Designing a nanobody against a bacterial nucleotidyltransferase domain protein

The starting design is a 118-residue nanobody that sits against a mostly helical face of its target, a bacterial nucleotidyltransferase domain-containing protein, using its framework as well as its CDR loops. All structures and outcomes here are computed predictions about the interface, and none has been tested by experiment.

Target sequence: MDQREAIIIAQQYVDLVNQIYPVKQAFLFGSFAKGNSHLDSDIDIALVLDRSEDIMEKQIAMMKLRRNIDLRIEPHPFIVQDFQSSNPVAHEIMKYGIEIGKVAA

Starting nanobody: QVQLVESGGGLVQPGGSLRLSCVASGFTGPYLGMNWFRQAPGKEREFVAGVDYDDGSTYYADSVKGRFTVSRDDAKNTVYLQMNSLKPEDTGVYYCKRIEEETEEELWGQGTQVTVSS

The two are predicted to dock like this:
Amino acid sequence: MDQREAIIIAQQYVDLVNQIYPVKQAFLFGSFAKGNSHLDSDIDIALVLDRSEDIMEKQIAMMKLRRNIDLRIEPHPFIVQDFQSSNPVAHEIMKYGIEIGKVAA
Amino acid sequence: QVQLVESGGGLVQPGGSLRLSCVASGFTGPYLGMNWFRQAPGKEREFVAGVDYDDGSTYYADSVKGRFTVSRDDAKNTVYLQMNSLKPEDTGVYYCKRIEEETEEELWGQGTQVTVSS
């Protein structure tokens, strides 16, 4: 699977999550975004959400939702307040990740 | 030997309806859900609709929401896709997929052709 295919899969997943939890931003990151993926690589997707409550429950629901799209998906939820350049993890995702568009309302 | 067999495809005019079936045969132990995907020529396979078996939740791609309905008949080990208000962009091979609960292994059917054309 190449980067183009990973982006298509990520887009389908983000669109599905957005139906349930409003997604402010989403990024494909990790090995597929850097172009060094291999057969066993996860499809790492950052999902930036408005609200912090029940983030662990949202993570569990997001893991369940990947079953509808692709089981290689690894969702990583963030709240907007934590997804800032001052956060080294968020900074790396913003620098090297590929932003995934969302379906227009 | 577990197999998934899709049926119900065909040629239909725009605005028409079709009902697809996905029958699971052989041993069909507990599974997490069943999903419909489609693939048009020259395009990647895309998610269409799914049902989650633990709580009965259904999910739809934005492009089909409001037009397609997934349902199931557990006595027959069958999942249906009711497709209404069909458009030419719905043309493609429709596949069903099952995820086995214990292994999370994906099993795919062979596909059924749907063609929406004047």

Residues are numbered sequentially along each chain, with no antibody numbering scheme. In the nanobody's CDR2, D52, D54 and D55 form salt bridges with target K64, while Y59 lies across target L16, I20, L65 and N68. Target R67 is met by L32 from CDR1 and by K97 and I99 from CDR3. Nanobody N35 hydrogen-bonds to target N68, and nanobody E106 rests on target L71.

From the framework, F37 and F47 lean on target I69, and Y60, D62 and K65 hydrogen-bond to target Q19. Each mutant below is made from, and compared with, the best design so far, called the parent. Mutations are always in the nanobody.

1. E104R reverses the charge of a CDR3 glutamate that only grazes target L71. The mutation is predicted to be deleterious, and the starting design remains the parent. The mutant has no reliable modelled placement, but one plausible cause is repulsion between the new arginine and target R66 and R67.

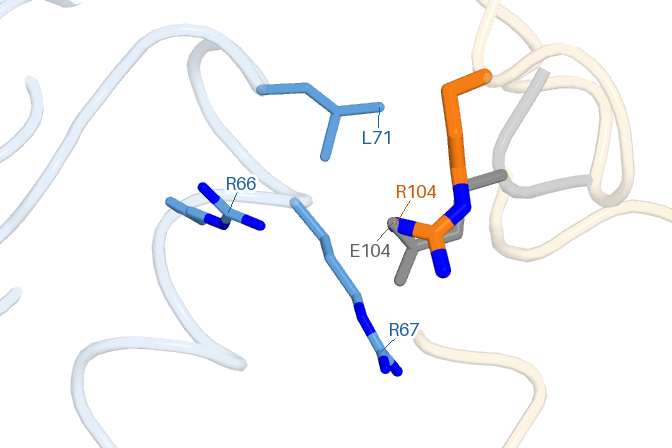
E104R beside target R66, R67 and L71, with the old side chain in gray, the new one in orange and target residues in blue. The close-ups each come from a single predicted structure, whose polar contacts are dashed; only those that persist from model to model count as bonds in the text.

2. D55L puts leucine in place of a CDR2 aspartate that forms a salt bridge with target K64. This is predicted to be strongly deleterious and is dropped. How the mutant sits is uncertain. Leucine is branched like aspartate but has no charge, so the lost pairing with the lysine is the likely cost.

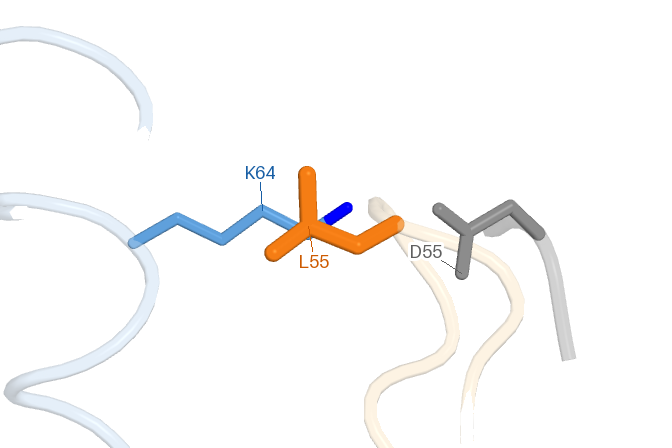
D55L laid onto the parent's pose, with target K64.

3. D54Y and Y59M alter CDR2, where D54 pairs with target K64 and Y59 covers target L16, I20, L65 and N68. Together they are predicted to be deleterious, so the parent stays. No dependable contacts emerge. Removing a carboxylate could be responsible, as could trading a flat ring for a flexible chain.

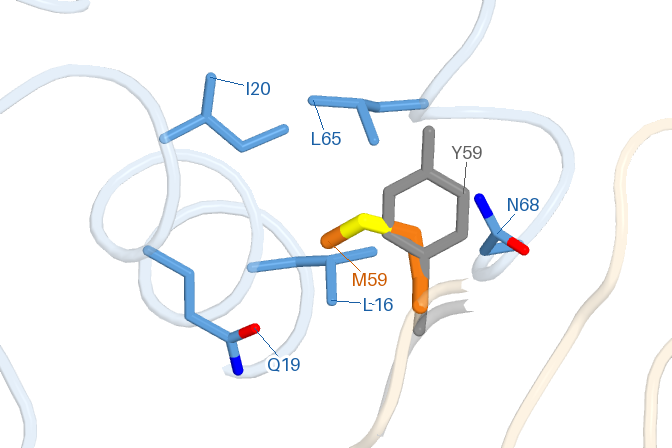
Y59M with target L16, Q19, I20, L65 and N68.

4. D55E lengthens by one carbon a CDR2 side chain that pairs with target K64. The change is predicted to be neutral, and the parent keeps its aspartate. Glutamate makes the same salt bridge. Set beside D55L, this suggests that charge matters more here than exact length.

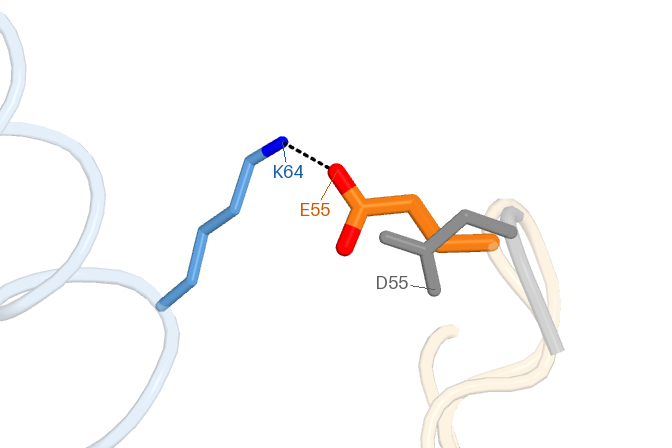
D55E next to target K64.

5. D54E extends another acidic partner of target K64, and Y59K puts lysine where the CDR2 tyrosine lies on the patch around target L16 and L65. The pair is predicted to be strongly deleterious and is discarded. The model gives no trustworthy arrangement. A charge would probably be costly against that hydrophobic patch, although the longer acid may contribute too.

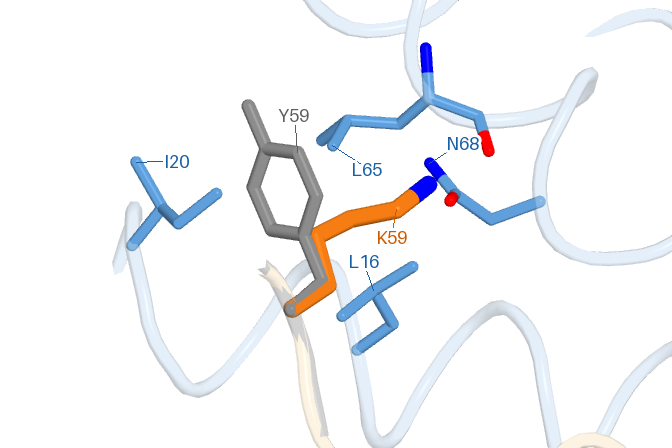
Y59K overlaid on the parent's pose, with target L16, I20, L65 and N68.

6. D52W and D55W replace CDR2 aspartates with tryptophans. Both old residues form salt bridges with target K64, and D52 also presses against it. The mutant is predicted to be strongly deleterious, leaving the parent unchanged. Its position on the target is unresolved, plausibly because bulky neutral rings crowd the lysine while depriving it of countercharge.

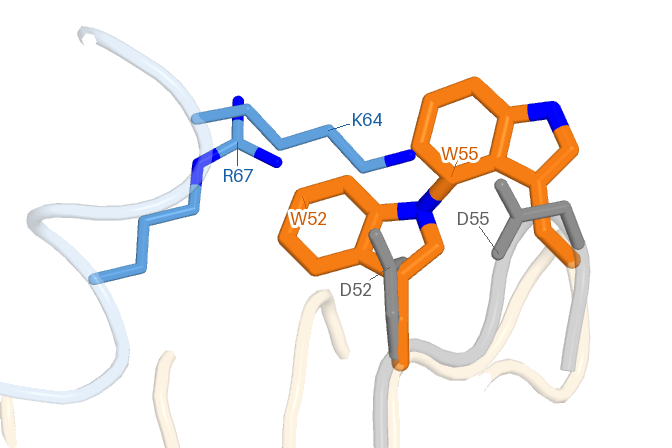
D52W and D55W laid onto the parent's pose, with target K64 and R67.

7. K97D swaps in an acid for the CDR3 lysine that hydrogen-bonds to the backbone of target R67. Predicted to be strongly deleterious, it is not kept. There is no firm structure to inspect, but chemistry suggests a reason: lysine can donate a hydrogen bond to a backbone carbonyl, whereas a charged aspartate cannot.

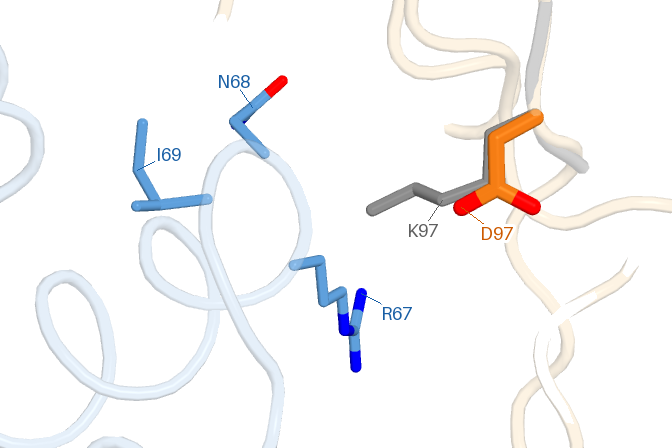
K97D overlaid on the parent's pose, with target R67, N68 and I69.

8. K97Q and E106I remove charges from CDR3, at the lysine bonded to the target R67 backbone and the glutamate resting on target L71. This combination is predicted to be strongly deleterious and is set aside. The new contacts are uncertain. Isoleucine might suit a leucine neighbor, and glutamine may be a poorer donor than lysine, but their effects cannot be separated.

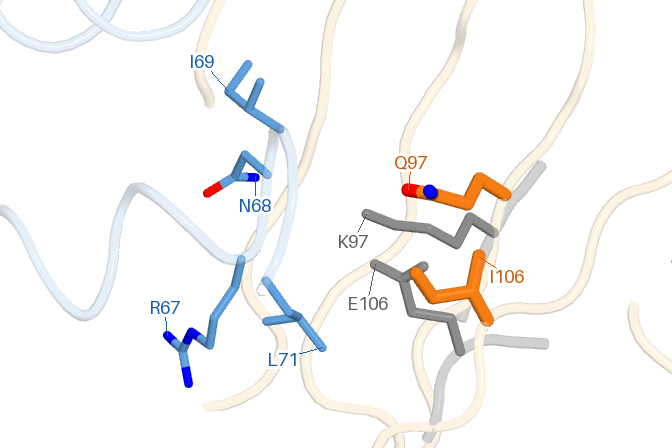
K97Q and E106I with target R67, N68, I69 and L71.

9. G50N adds a side chain to a CDR2 glycine that lightly brushes target N68. It is predicted to be strongly deleterious, so glycine stays. The mutant cannot be placed with confidence. The site may be short of room, or may depend on glycine's backbone freedom.

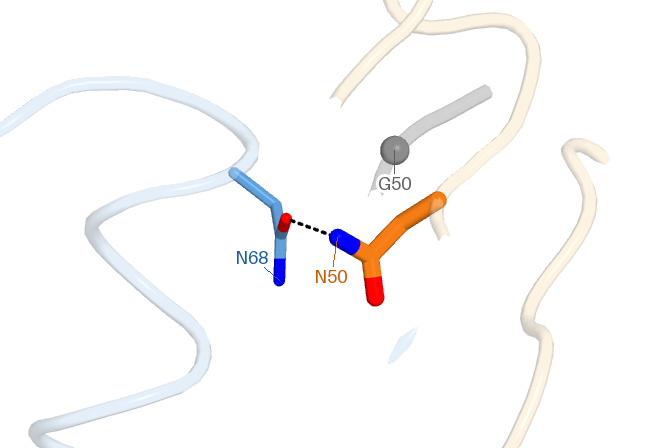
G50N next to target N68.

10. L32R introduces arginine at a CDR1 leucine that lies against target R67. The mutation is predicted to be strongly deleterious and is dropped. No convincing pose emerges, perhaps because a nonpolar contact gives way to a meeting of positive charges.

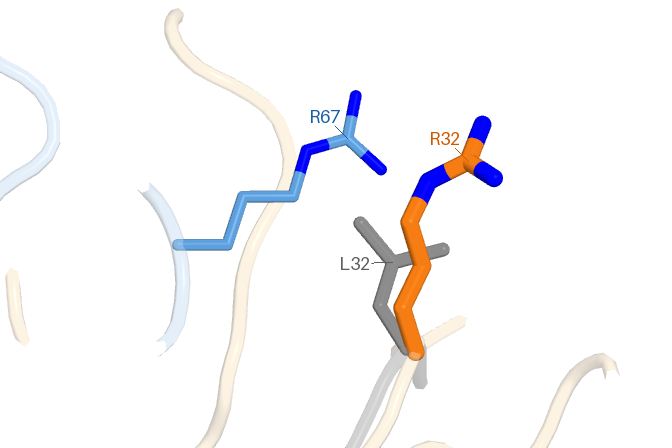
L32R beside target R67.

11. G50D places an acid at the CDR2 glycine near target N68, while E106H replaces the CDR3 glutamate on target L71. Together they are predicted to be strongly deleterious, and the parent stands. The geometry is again uncertain. The result fits a preference for glycine at position 50, though the histidine may share the blame.

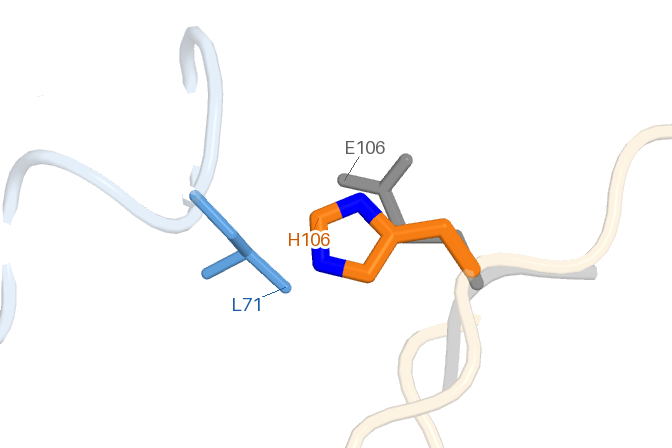
E106H laid onto the parent's pose, with target L71.

12. D52F and Y59Q change a CDR2 aspartate paired with target K64 and the tyrosine spanning target L16, I20, L65 and N68. This mutant is predicted to be strongly deleterious and is discarded. Its contacts cannot be read reliably. Either mutation could be a mismatch, since one offers a nonpolar ring to a charge and the other a polar amide to a largely hydrophobic surface.

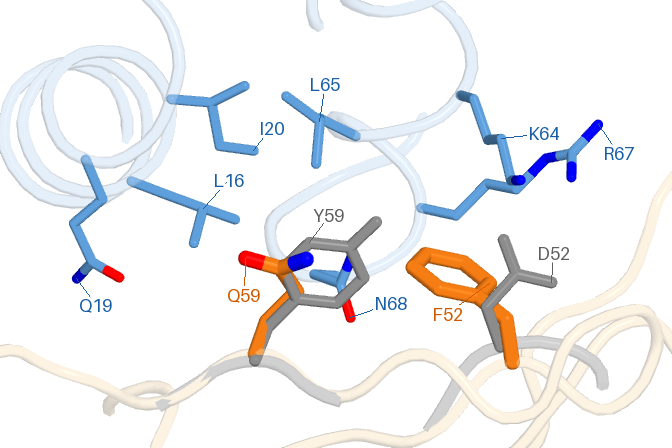
D52F and Y59Q overlaid on the parent's pose, with target L16, Q19, I20, K64, L65, R67 and N68.

13. G29S and G33T give small hydroxyl-bearing side chains to CDR1 glycines, neither of which has a steady contact with the target. The pair is predicted to be beneficial, and this mutant becomes the parent. T33 now rests against target R67, while S29 still makes no consistent contact. The added packing is a plausible explanation, but replacing either glycine could also stiffen the loop, so neither mutation can take sole credit.

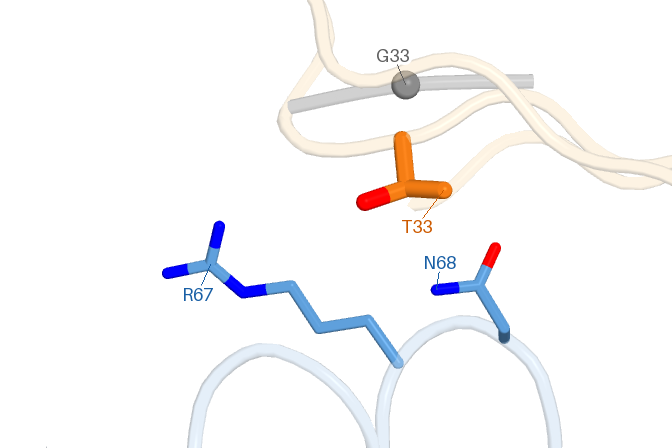
G33T with target R67 and N68.

14. G50F, made in the new parent, puts an aromatic ring on the CDR2 glycine that skims target N68. It is predicted to be strongly deleterious and is not carried forward. The mutant finds no well-defined placement. With polar and nonpolar replacements both faring badly, the trouble seems to be having a side chain here at all.

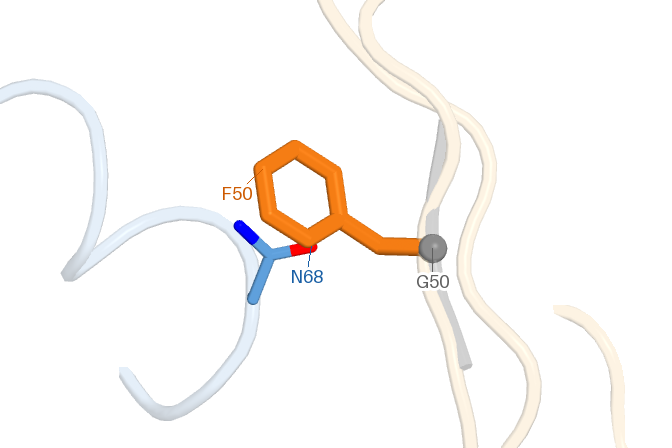
G50F laid onto the parent's pose, with target N68.

15. K97R exchanges one basic residue for another where CDR3 hydrogen-bonds to the backbone of target R67. The mutation is predicted to be beneficial and joins G29S and G33T in the parent. R97 keeps the backbone bond, while nanobody F37 loses its contact with target I69. These contacts alone do not explain the gain, though arginine's longer reach and flat guanidinium group may give the bond better geometry.

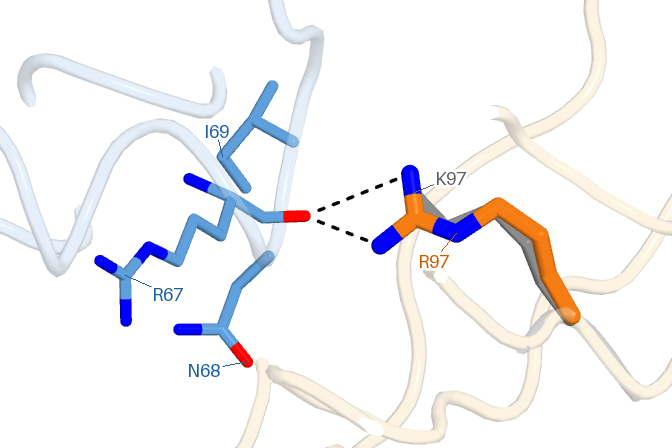
K97R with target R67, N68 and I69.

16. L32Y enlarges the CDR1 leucine on target R67, and D54E lengthens a CDR2 partner of target K64. The combination is predicted to be strongly deleterious, so the parent is retained. E54 preserves the salt bridge, but Y32 has no steady contact, and nanobody I99 also comes away from target R67. Elsewhere, nanobody D52 and E104 gain salt bridges to target R67 and R66 respectively, and nanobody D62 settles against target Q19. The lost packing around R67 may outweigh these gains, although neither mutation is tested alone.

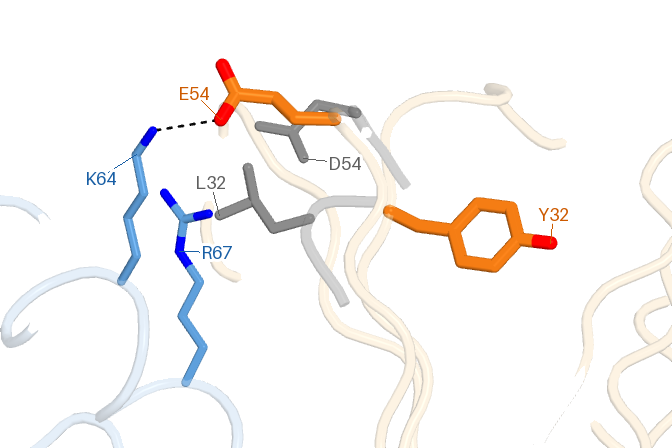
L32Y and D54E with target K64 and R67.

17. G50N revisits the CDR2 glycine at the edge of target N68, now in a parent carrying S29, T33 and R97. It is again predicted to be strongly deleterious and is dropped. This time the contacts can be seen: N50 hydrogen-bonds to target N68 and lies against it, while nanobody Y59 loses its own contact with N68. The asparagine appears to intrude on the tyrosine's packing, at a cost that its hydrogen bond does not repay.

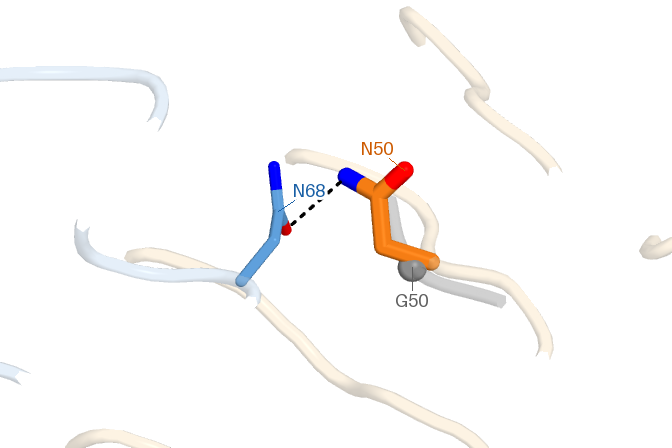
G50N beside target N68.

The best design overall is mutant 15, which carries G29S, G33T and K97R. It is predicted to be far better than the starting design, and its modelled interface is moderately confident.

Final nanobody: QVQLVESGGGLVQPGGSLRLSCVASGFTSPYLTMNWFRQAPGKEREFVAGVDYDDGSTYYADSVKGRFTVSRDDAKNTVYLQMNSLKPEDTGVYYCRRIEEETEEELWGQGTQVTVSS

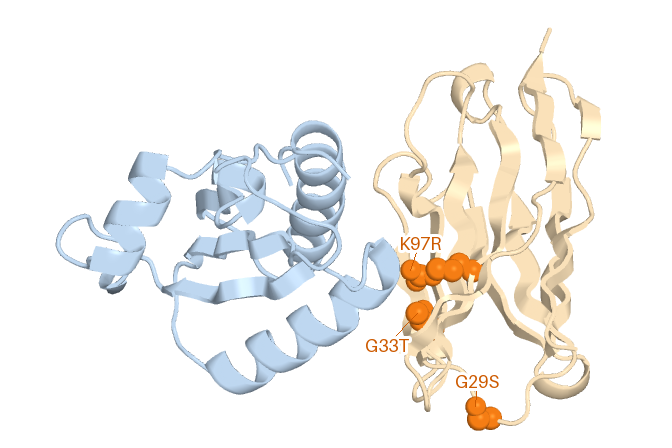
The whole final complex, with the target in pale blue, the nanobody in pale orange and the side chains that differ from the start as orange spheres.

What does this target want from a binder? The predictions favor close packing around target R67, supplied by nanobody L32, T33 and I99, with I99 also reaching target L71. The support for T33 comes only in combination with S29. The backbone of target R67 is best served by a positively charged hydrogen-bond donor at position 97, with arginine preferred to lysine.

Near target K64, the predictions favor an acidic CDR2. Nanobody D54 holds the salt bridge in the final model, where those from D52 and D55 are no longer evident. Even so, every mutant that removes one of these charges fares worse, and glutamate is tolerated at 55. The patch of target L16, I20, L65 and N68 appears to suit the aromatic Y59, though that residue is only ever changed alongside another. Nanobody N35 and F47 at target N68, E44 at target E5 and I8, and Y60, D62 and K65 at target Q19 round out the interface and remain untested.

The predictions argue against adding a side chain at G50, putting an acid at 97, placing arginine at 32, or swapping the CDR2 acids for hydrophobic residues. They also suggest caution about any new hydrogen bond or salt bridge that comes at the expense of existing packing on target R67 and N68.